# A minibinder for thioredoxin-dependent peroxiredoxin

The target was a thioredoxin-dependent peroxiredoxin from the Bacteroidota/Chlorobiota group.

Target sequence: MNKADDFTLLDQDGKSFTLSENLGKKILLVFYPKDDSLVCTKQLCSYNNNFERFLEKGIQIVGISTDKITSHKSFHSKHNFKFPILSDEEKEVSKKYNALNFLGMSQRKLVLISEDGFIINENSVNPLFYKGTDFILNNLIK

Starting binder: QKITREEFEDMVLDFIDAAHEAAEAYLEENGLSDLDEEVNKALWRAANAGMYILYLIYLESQKQQ

The predicted pose of the binder on its target:
């Protein structure tokens, strides 16, 4: 099992999120291309609508894109997301997690991290679609 | 006229959104709700080709002084 690289990014409210400080539960990193795009909105709203199912499985959802905090604040507020979205403007975390595409833009990627900080599963996703909550809970937890 | 990096990235994202809508409409017109894995992989390759074409146009614009 590969240990997840630690990182610190700011969430939509300018608060620090450090991976190592949030261990003790499973963490699902949701790398997505861009705030307010159609597919990203459908994806994150779908996870938001299923938030309790993730909570029941002990999974904290954490979105990550290269958008600015101001964009994240607007996007997060608009949809009342129950999970943080983190700003990786410098692309450092996205590079560490191999979440940049061949153009150097954020790809759609799911990374599931164990309670102890190890990558359990990861899935790069066709940017035209997204993986729903059922897929994640049935396929990535294992 | 040169295409900025930001304009290029916006065009890529617009392409993805448009391709998504077209794919969804086609599936709905034919009573399909899911893609099998091979069709999904083929669409991913097509999406990458489209993004690459946009990238080549972006690169061509950089040759202007």
């Amino acid at each position: 099992m590969n240990k997840a690289d630690d990182f610190t990014l700011l969430d939509q409210d300018g608060k620090s999120f450090t991976l190592s400080e949030n261990l003790g539960k499973k963490i699902l990193l949701v790398f997505y291309p861009k705030d307010d795009s159609l597919v990203c909105t459908k994806q994150l709203c779908s996870y938001n609508n299923n938030f309790e199912r993730f909570l029941e499985k002990g999974i904290q959802i954490v979105g990550i894109s290269t958008d600015k905090i101001t964009s994240h604040k607007s996007f997060h507020s608009k949809h009342n997301f129950k999970f943080p979205i983190l700003s990786d403007e410098e692309k450092e975390v996205s590079k560490k997690y191999n979440a940049l595409n061949f153009l150097g833009m954020s790809q759609r990627k799911l990374v599931l991290i164990s309670e102890d900080g190890f990558i359990i599963n990861e899935n790069s996703v066709n940017p035209l679609f997204y993986k729903g909550t059922d897929f994640i809970l049935n396929n990535l937890i294992k | 006229q040169k295409i900025t990096r930001e304009e290029f990235e916006d065009m890529v994202l617009d392409f993805i959104d448009a391709a998504h809508e077209a794919a969804e409409a086609y599936l709905e017109e034919n009573g399909l709700s899911d893609l099998d894995e091979e069709v999904n992989k083929a669409l991913w390759r097509a999406a990458n080709a489209g993004m690459y074409i946009l990238y080549l146009i972006y690169l061509e614009s950089q040759k202007q002084q």

The structures and binding effects described here were predicted, not measured, and may be mistaken.

## The binder's two contact helices

The first mutant put isoleucine in place of the binder's Phe8, threonine in place of Leu13 and tyrosine in place of Asp17, and was predicted to diminish binding greatly. Originally, Phe8 had touched target Leu103, Leu13 had met target Lys34 and Met105, and Asp17 had hydrogen-bonded to the backbone of target Leu38. The mutant could not be placed reliably, so its contacts offered no explanation. The starting binder remained the incumbent, the best design so far.

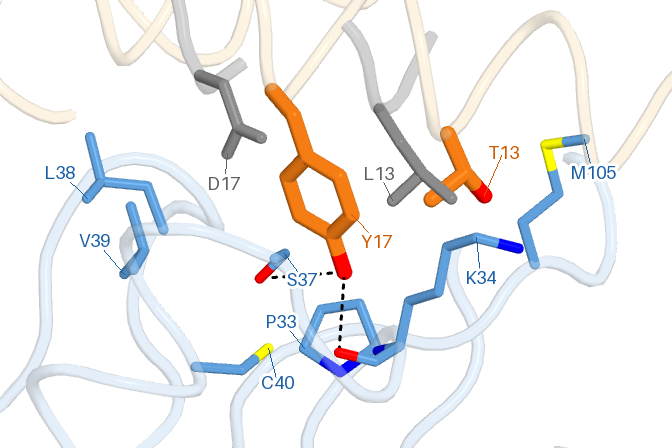
Tyrosine in place of Asp17 and threonine in place of Leu13 near target Lys34, Leu38 and Met105, with old side chains gray, new ones orange and the target blue. Here and below, any dashes link polar atoms that lie close in one sampled model; a bond that most other predictions lack is treated as absent in the text.

Valine in place of Leu13, proline in place of Ala47 and phenylalanine in place of Tyr55 were together predicted to be strongly deleterious. Position 13 traded target Met105 for Ser37, the other two kept their partners, and binder Trp44 lost target Ser124. Proline lacks a backbone amide hydrogen and may have distorted the second helix, though its effect was not isolated.

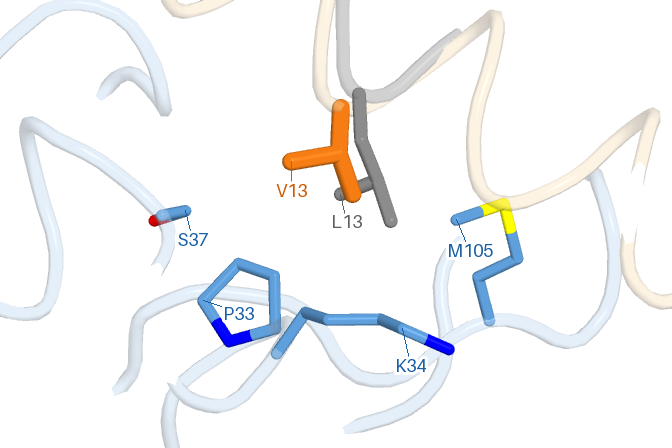
Valine in place of Leu13, with target Lys34, Ser37 and Met105.

Glutamine in place of Asn40 was predicted to diminish binding. The backbone hydrogen bond to target Asn126 survived, but the side-chain bond disappeared. Glutamine carries the same amide one carbon farther out, suggesting that this site suited a shorter reach.

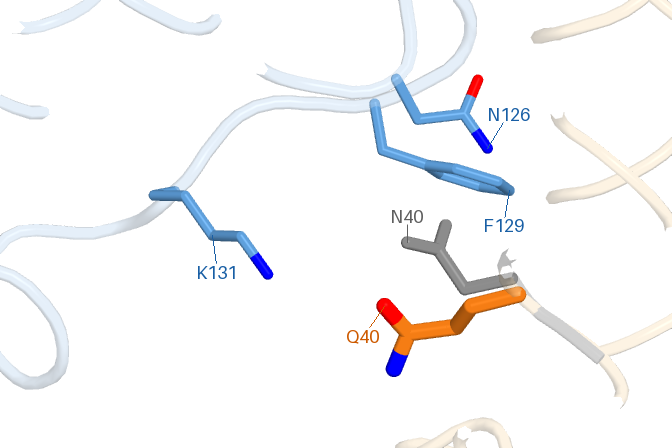
Glutamine in place of Asn40, beside target Asn126 and Phe129.

A mutant with leucine in place of Asp17, arginine in place of His20 and valine in place of Tyr52 was predicted to diminish binding sharply. Leucine could not hydrogen-bond to the backbone of target Leu38. Arginine put a positive charge beside target Lys42, formerly histidine's hydrogen-bond partner, and binder Glu24 lost its salt bridge to that lysine. Valine still touched target Phe102, so the polar losses seemed the likelier cause.

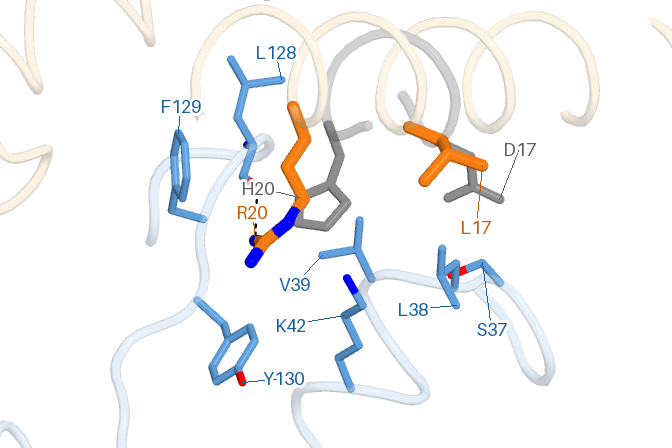
Arginine in place of His20 and leucine in place of Asp17, near target Leu38, Lys42 and Leu128.

## Around the target's Leu38, Lys34 and Phe102

Isoleucine in place of Glu21 was predicted to boost binding, and this mutant became the incumbent. Both side chains rested against target Leu38. The gain probably came from giving that leucine a hydrophobic neighbor instead of a carboxylate, which is costly to shield from water.

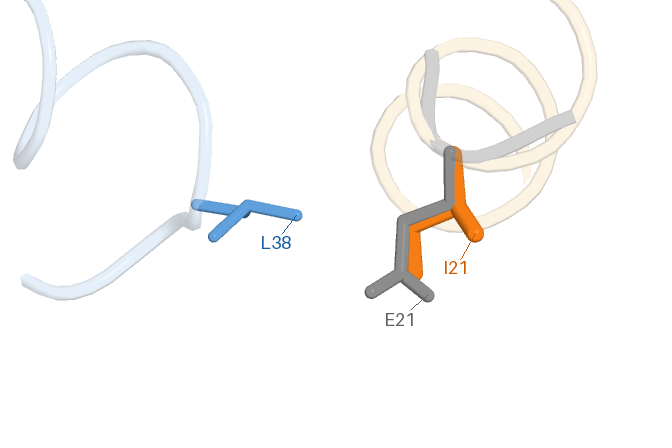
Isoleucine in place of Glu21, next to target Leu38.

Next came isoleucine in place of Leu13, glutamate in place of Leu35 and glutamate in place of Asn48. The combination was predicted to be beneficial, and all three joined Ile21 in the new incumbent. Position 13 still met target Lys34 and Met105, position 48 still met target Phe102, and loop position 35 had no lasting contact immediately before or after. Elsewhere, salt bridges formed from binder Glu9 to target Lys91 and from binder Asp10 to target Lys34. These may have helped, but no single mutation could be credited.

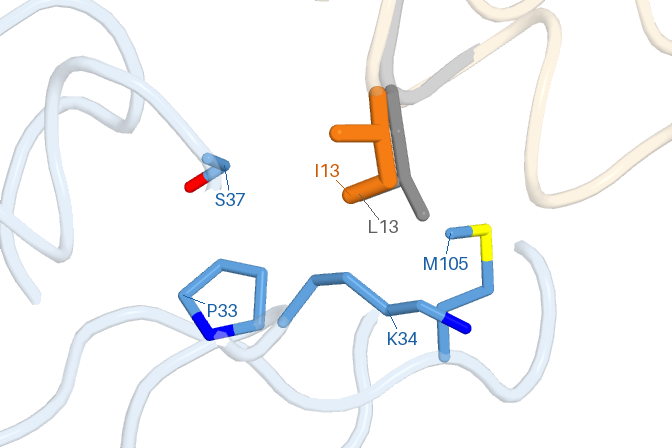
Isoleucine in place of Leu13, with target Lys34 and Met105.

Leucine in place of Ile21 was predicted to be neutral and was not kept. Either isomer lay against target Leu38, suggesting that hydrophobic character mattered more here than where the side chain branched.

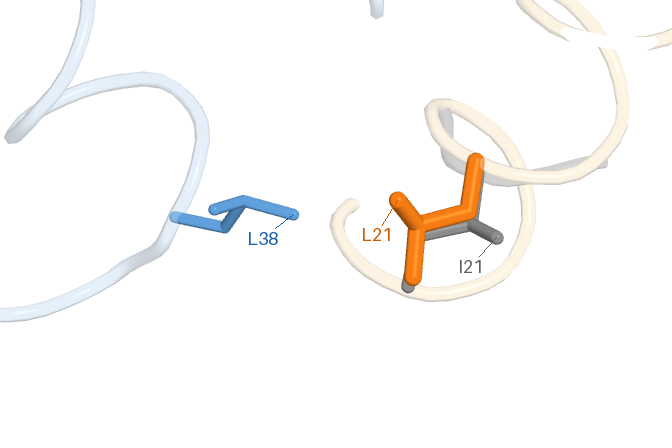
Leucine in place of Ile21, beside target Leu38.

With serine in place of Glu48, predicted binding was essentially unchanged, and the incumbent stood. Glutamate had leaned on target Phe102, whereas the shorter serine only grazed it, so that contact apparently contributed little.

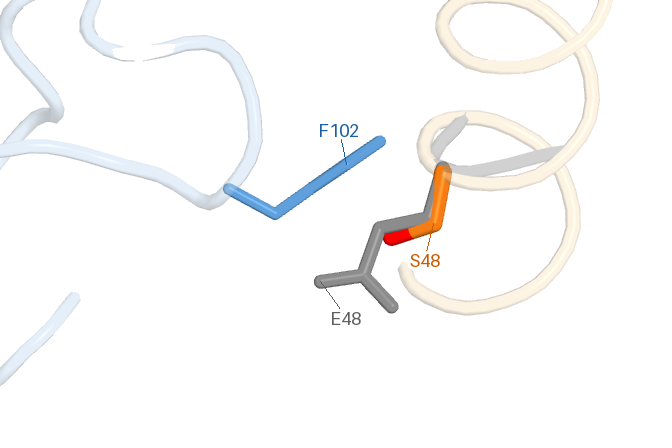
Serine in place of Glu48, near target Phe102.

## The target loops bearing Leu103 and Phe129

Histidine in place of Leu43 was predicted to be neutral, so leucine stayed. From the second helix, the ring maintained leucine's contact with target Phe129. Binder Asn40 regained a side-chain hydrogen bond to target Asn126 that the incumbent now lacked, while binder His20 lost touch with target Phe129.

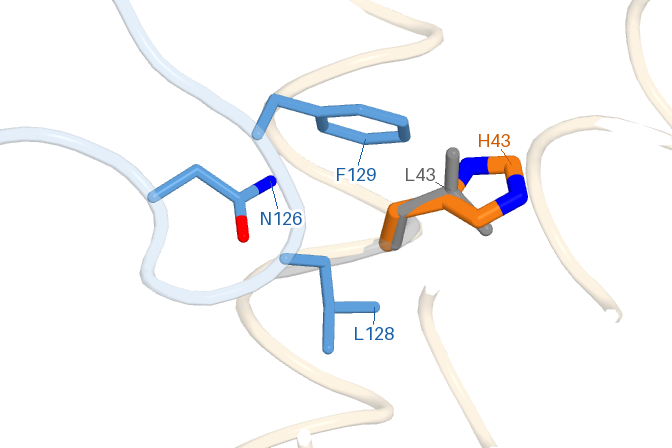
Histidine in place of Leu43, with target Asn126, Leu128 and Phe129.

Proline in place of Phe8, arginine in place of Asp10 and aspartate in place of Glu48 were jointly predicted to be highly deleterious. Proline gave up the contact with target Leu103 and may have disturbed the first helix, where Arg5 and Val12 also lost hold of that leucine. Arginine replaced the salt bridge to target Lys34 with a pairing of like charges, and aspartate scarcely reached target Phe102. Since position 48 had tolerated serine, the other two mutations were the stronger suspects.

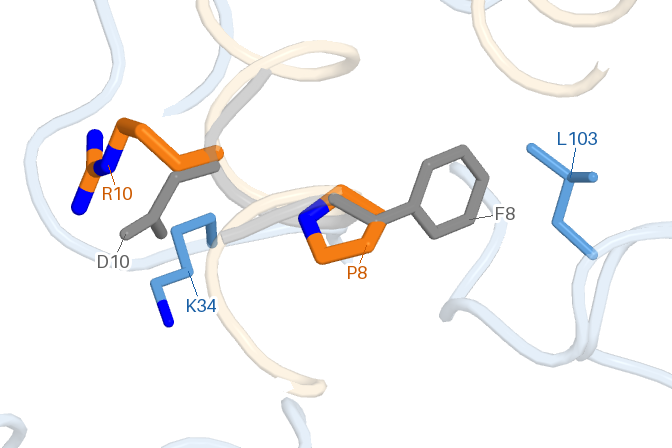
Arginine in place of Asp10 and proline in place of Phe8, near target Lys34 and Leu103.

Aspartate in place of Asn40 was predicted to leave binding about the same and was not adopted. It kept the backbone hydrogen bond to target Asn126 and added a side-chain bond. Aspartate matches asparagine in length, so this result and the earlier glutamine suggested that size mattered more than charge.

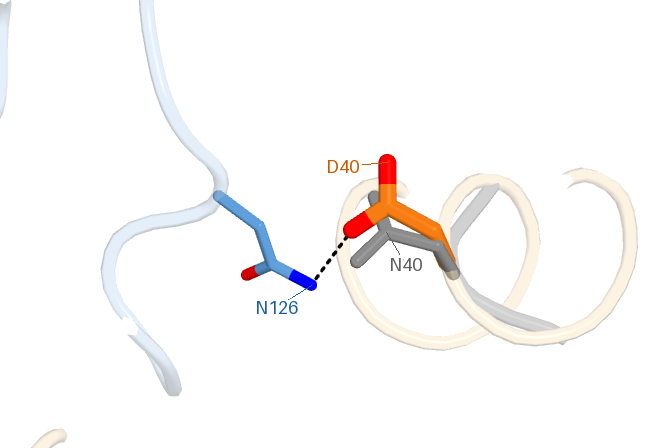
Aspartate in place of Asn40, beside target Asn126.

For leucine in place of Ala47, the prediction was neutral, and alanine remained. The larger side chain reached target Pro127 as well as Leu128, but binder Val12, Ala19 and His20 lost contact with target Leu103, Leu128 and Phe129, respectively. The added bulk seemed to redistribute packing without improving it.

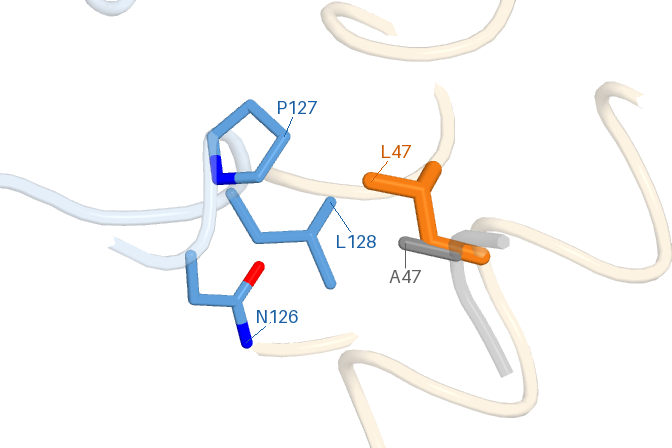
Leucine in place of Ala47, with target Pro127 and Leu128.

Glutamate in place of Ile21, phenylalanine in place of Leu43 and aspartate in place of Glu48 were predicted to be neutral as a set, leaving the incumbent unchanged. Positions 21 and 48 still touched target Leu38 and Phe102, while phenylalanine reached target Leu128 in addition to Phe129. Binder Asp10 lost its salt bridge. The broader aromatic contact may have offset the return to Glu21, but phenylalanine was never tested alone.

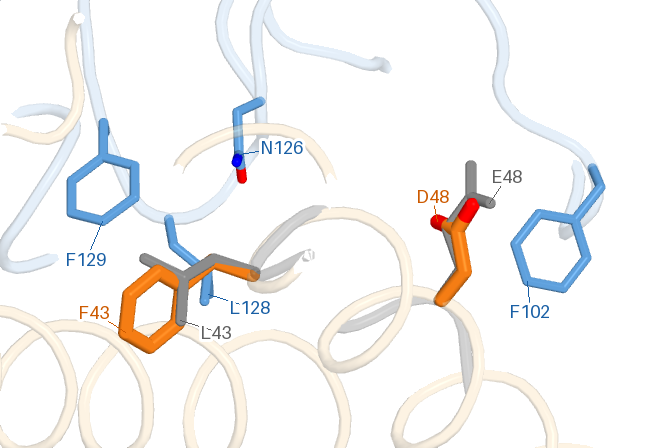
Phenylalanine in place of Leu43 and aspartate in place of Glu48, near target Phe102, Leu128 and Phe129.

Isoleucine in place of Leu43 was predicted neither to boost nor to diminish binding, and was set aside. Contact with target Phe129 persisted, as it had for the other side chains tried here. Binder Asn40 gained a hydrogen bond to target Asn126 and binder Asp10 lost its bridge to target Lys34, changes that perhaps canceled or mattered little.

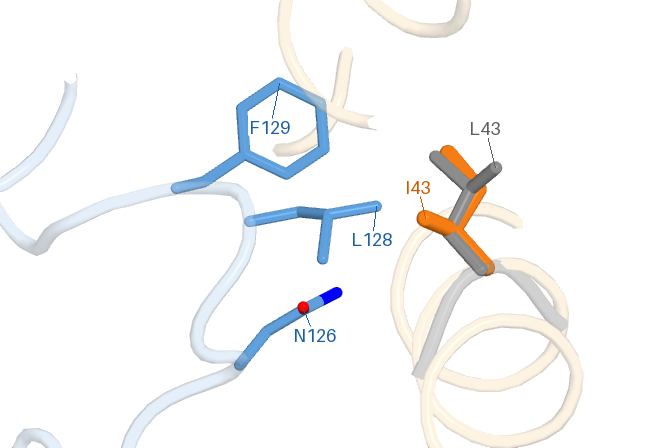
Isoleucine in place of Leu43, beside target Asn126 and Phe129.

## Around the target's Lys42 and Leu103

Tryptophan in place of His20, aspartate in place of Glu24 and asparagine in place of Trp44 were predicted to diminish binding severely. The new tryptophan packed broadly but lacked histidine's hydrogen bonds to target Lys42 and the Leu128 backbone, and the shorter aspartate lost the salt bridge to that lysine. Asparagine bonded to the backbone of target Leu128 but no longer covered Ser124 and Val125. Lost polar pairing and lost aromatic surface could both have contributed.

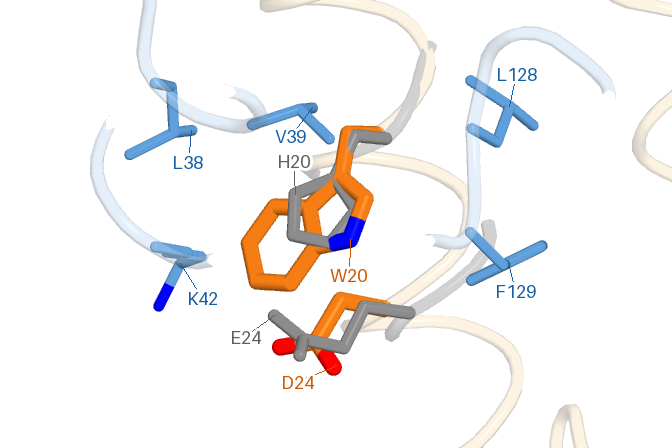
Tryptophan in place of His20 and aspartate in place of Glu24, with target Leu38, Lys42 and Phe129.

Glutamine in place of Tyr55 was predicted to be neutral and was not retained. It lay against target Leu103 as tyrosine had, so an aromatic ring appeared unnecessary there.

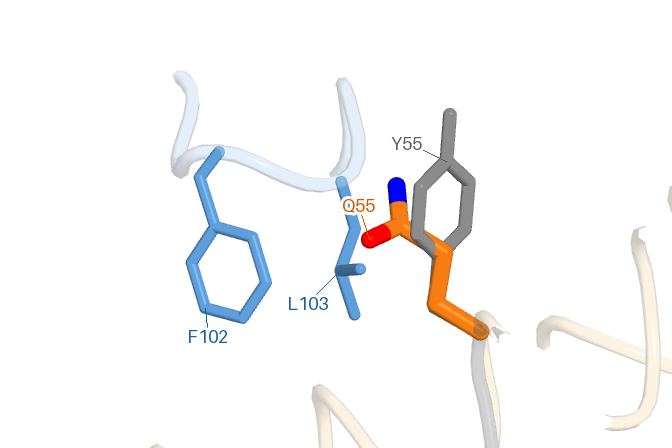
Glutamine in place of Tyr55, near target Phe102 and Leu103.

## The whole interface

The best design overall carried isoleucine in place of both Leu13 and Glu21, and glutamate in place of both Leu35 and Asn48. It was predicted to bind better than the starting binder, with a confidently modelled interface.

Final binder: QKITREEFEDMVIDFIDAAHIAAEAYLEENGLSDEDEEVNKALWRAAEAGMYILYLIYLESQKQQ

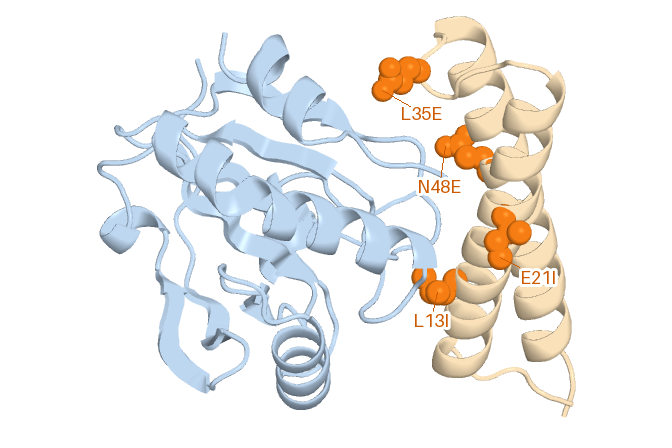
The final complex, with the target pale blue, the binder pale orange and side chains that differ from the start as orange spheres.

The predictions favored hydrophobic packing combined with well-placed polar groups. On the binder's first helix, that meant isoleucine or leucine at position 21 against target Leu38, the only gain traced to a single mutation, along with Phe8 and Ile13 against target Leu103 and Met105. They also favored keeping binder Asp17 at the backbone of target Leu38, binder His20 and Glu24 at target Lys42, and binder Trp44 across target Ser124 to Pro127, although these were only changed in combinations.

On the second helix, the predictions preferred a short polar side chain, asparagine or aspartate, at position 40, while positions 43, 47, 48 and 55 allowed some variety. They disfavored the longer glutamine at position 40, as well as combinations that put proline in a helix, set arginine beside target Lys34 or Lys42, or traded the hydrogen bonds of binder Asp17 and His20 for hydrophobic bulk.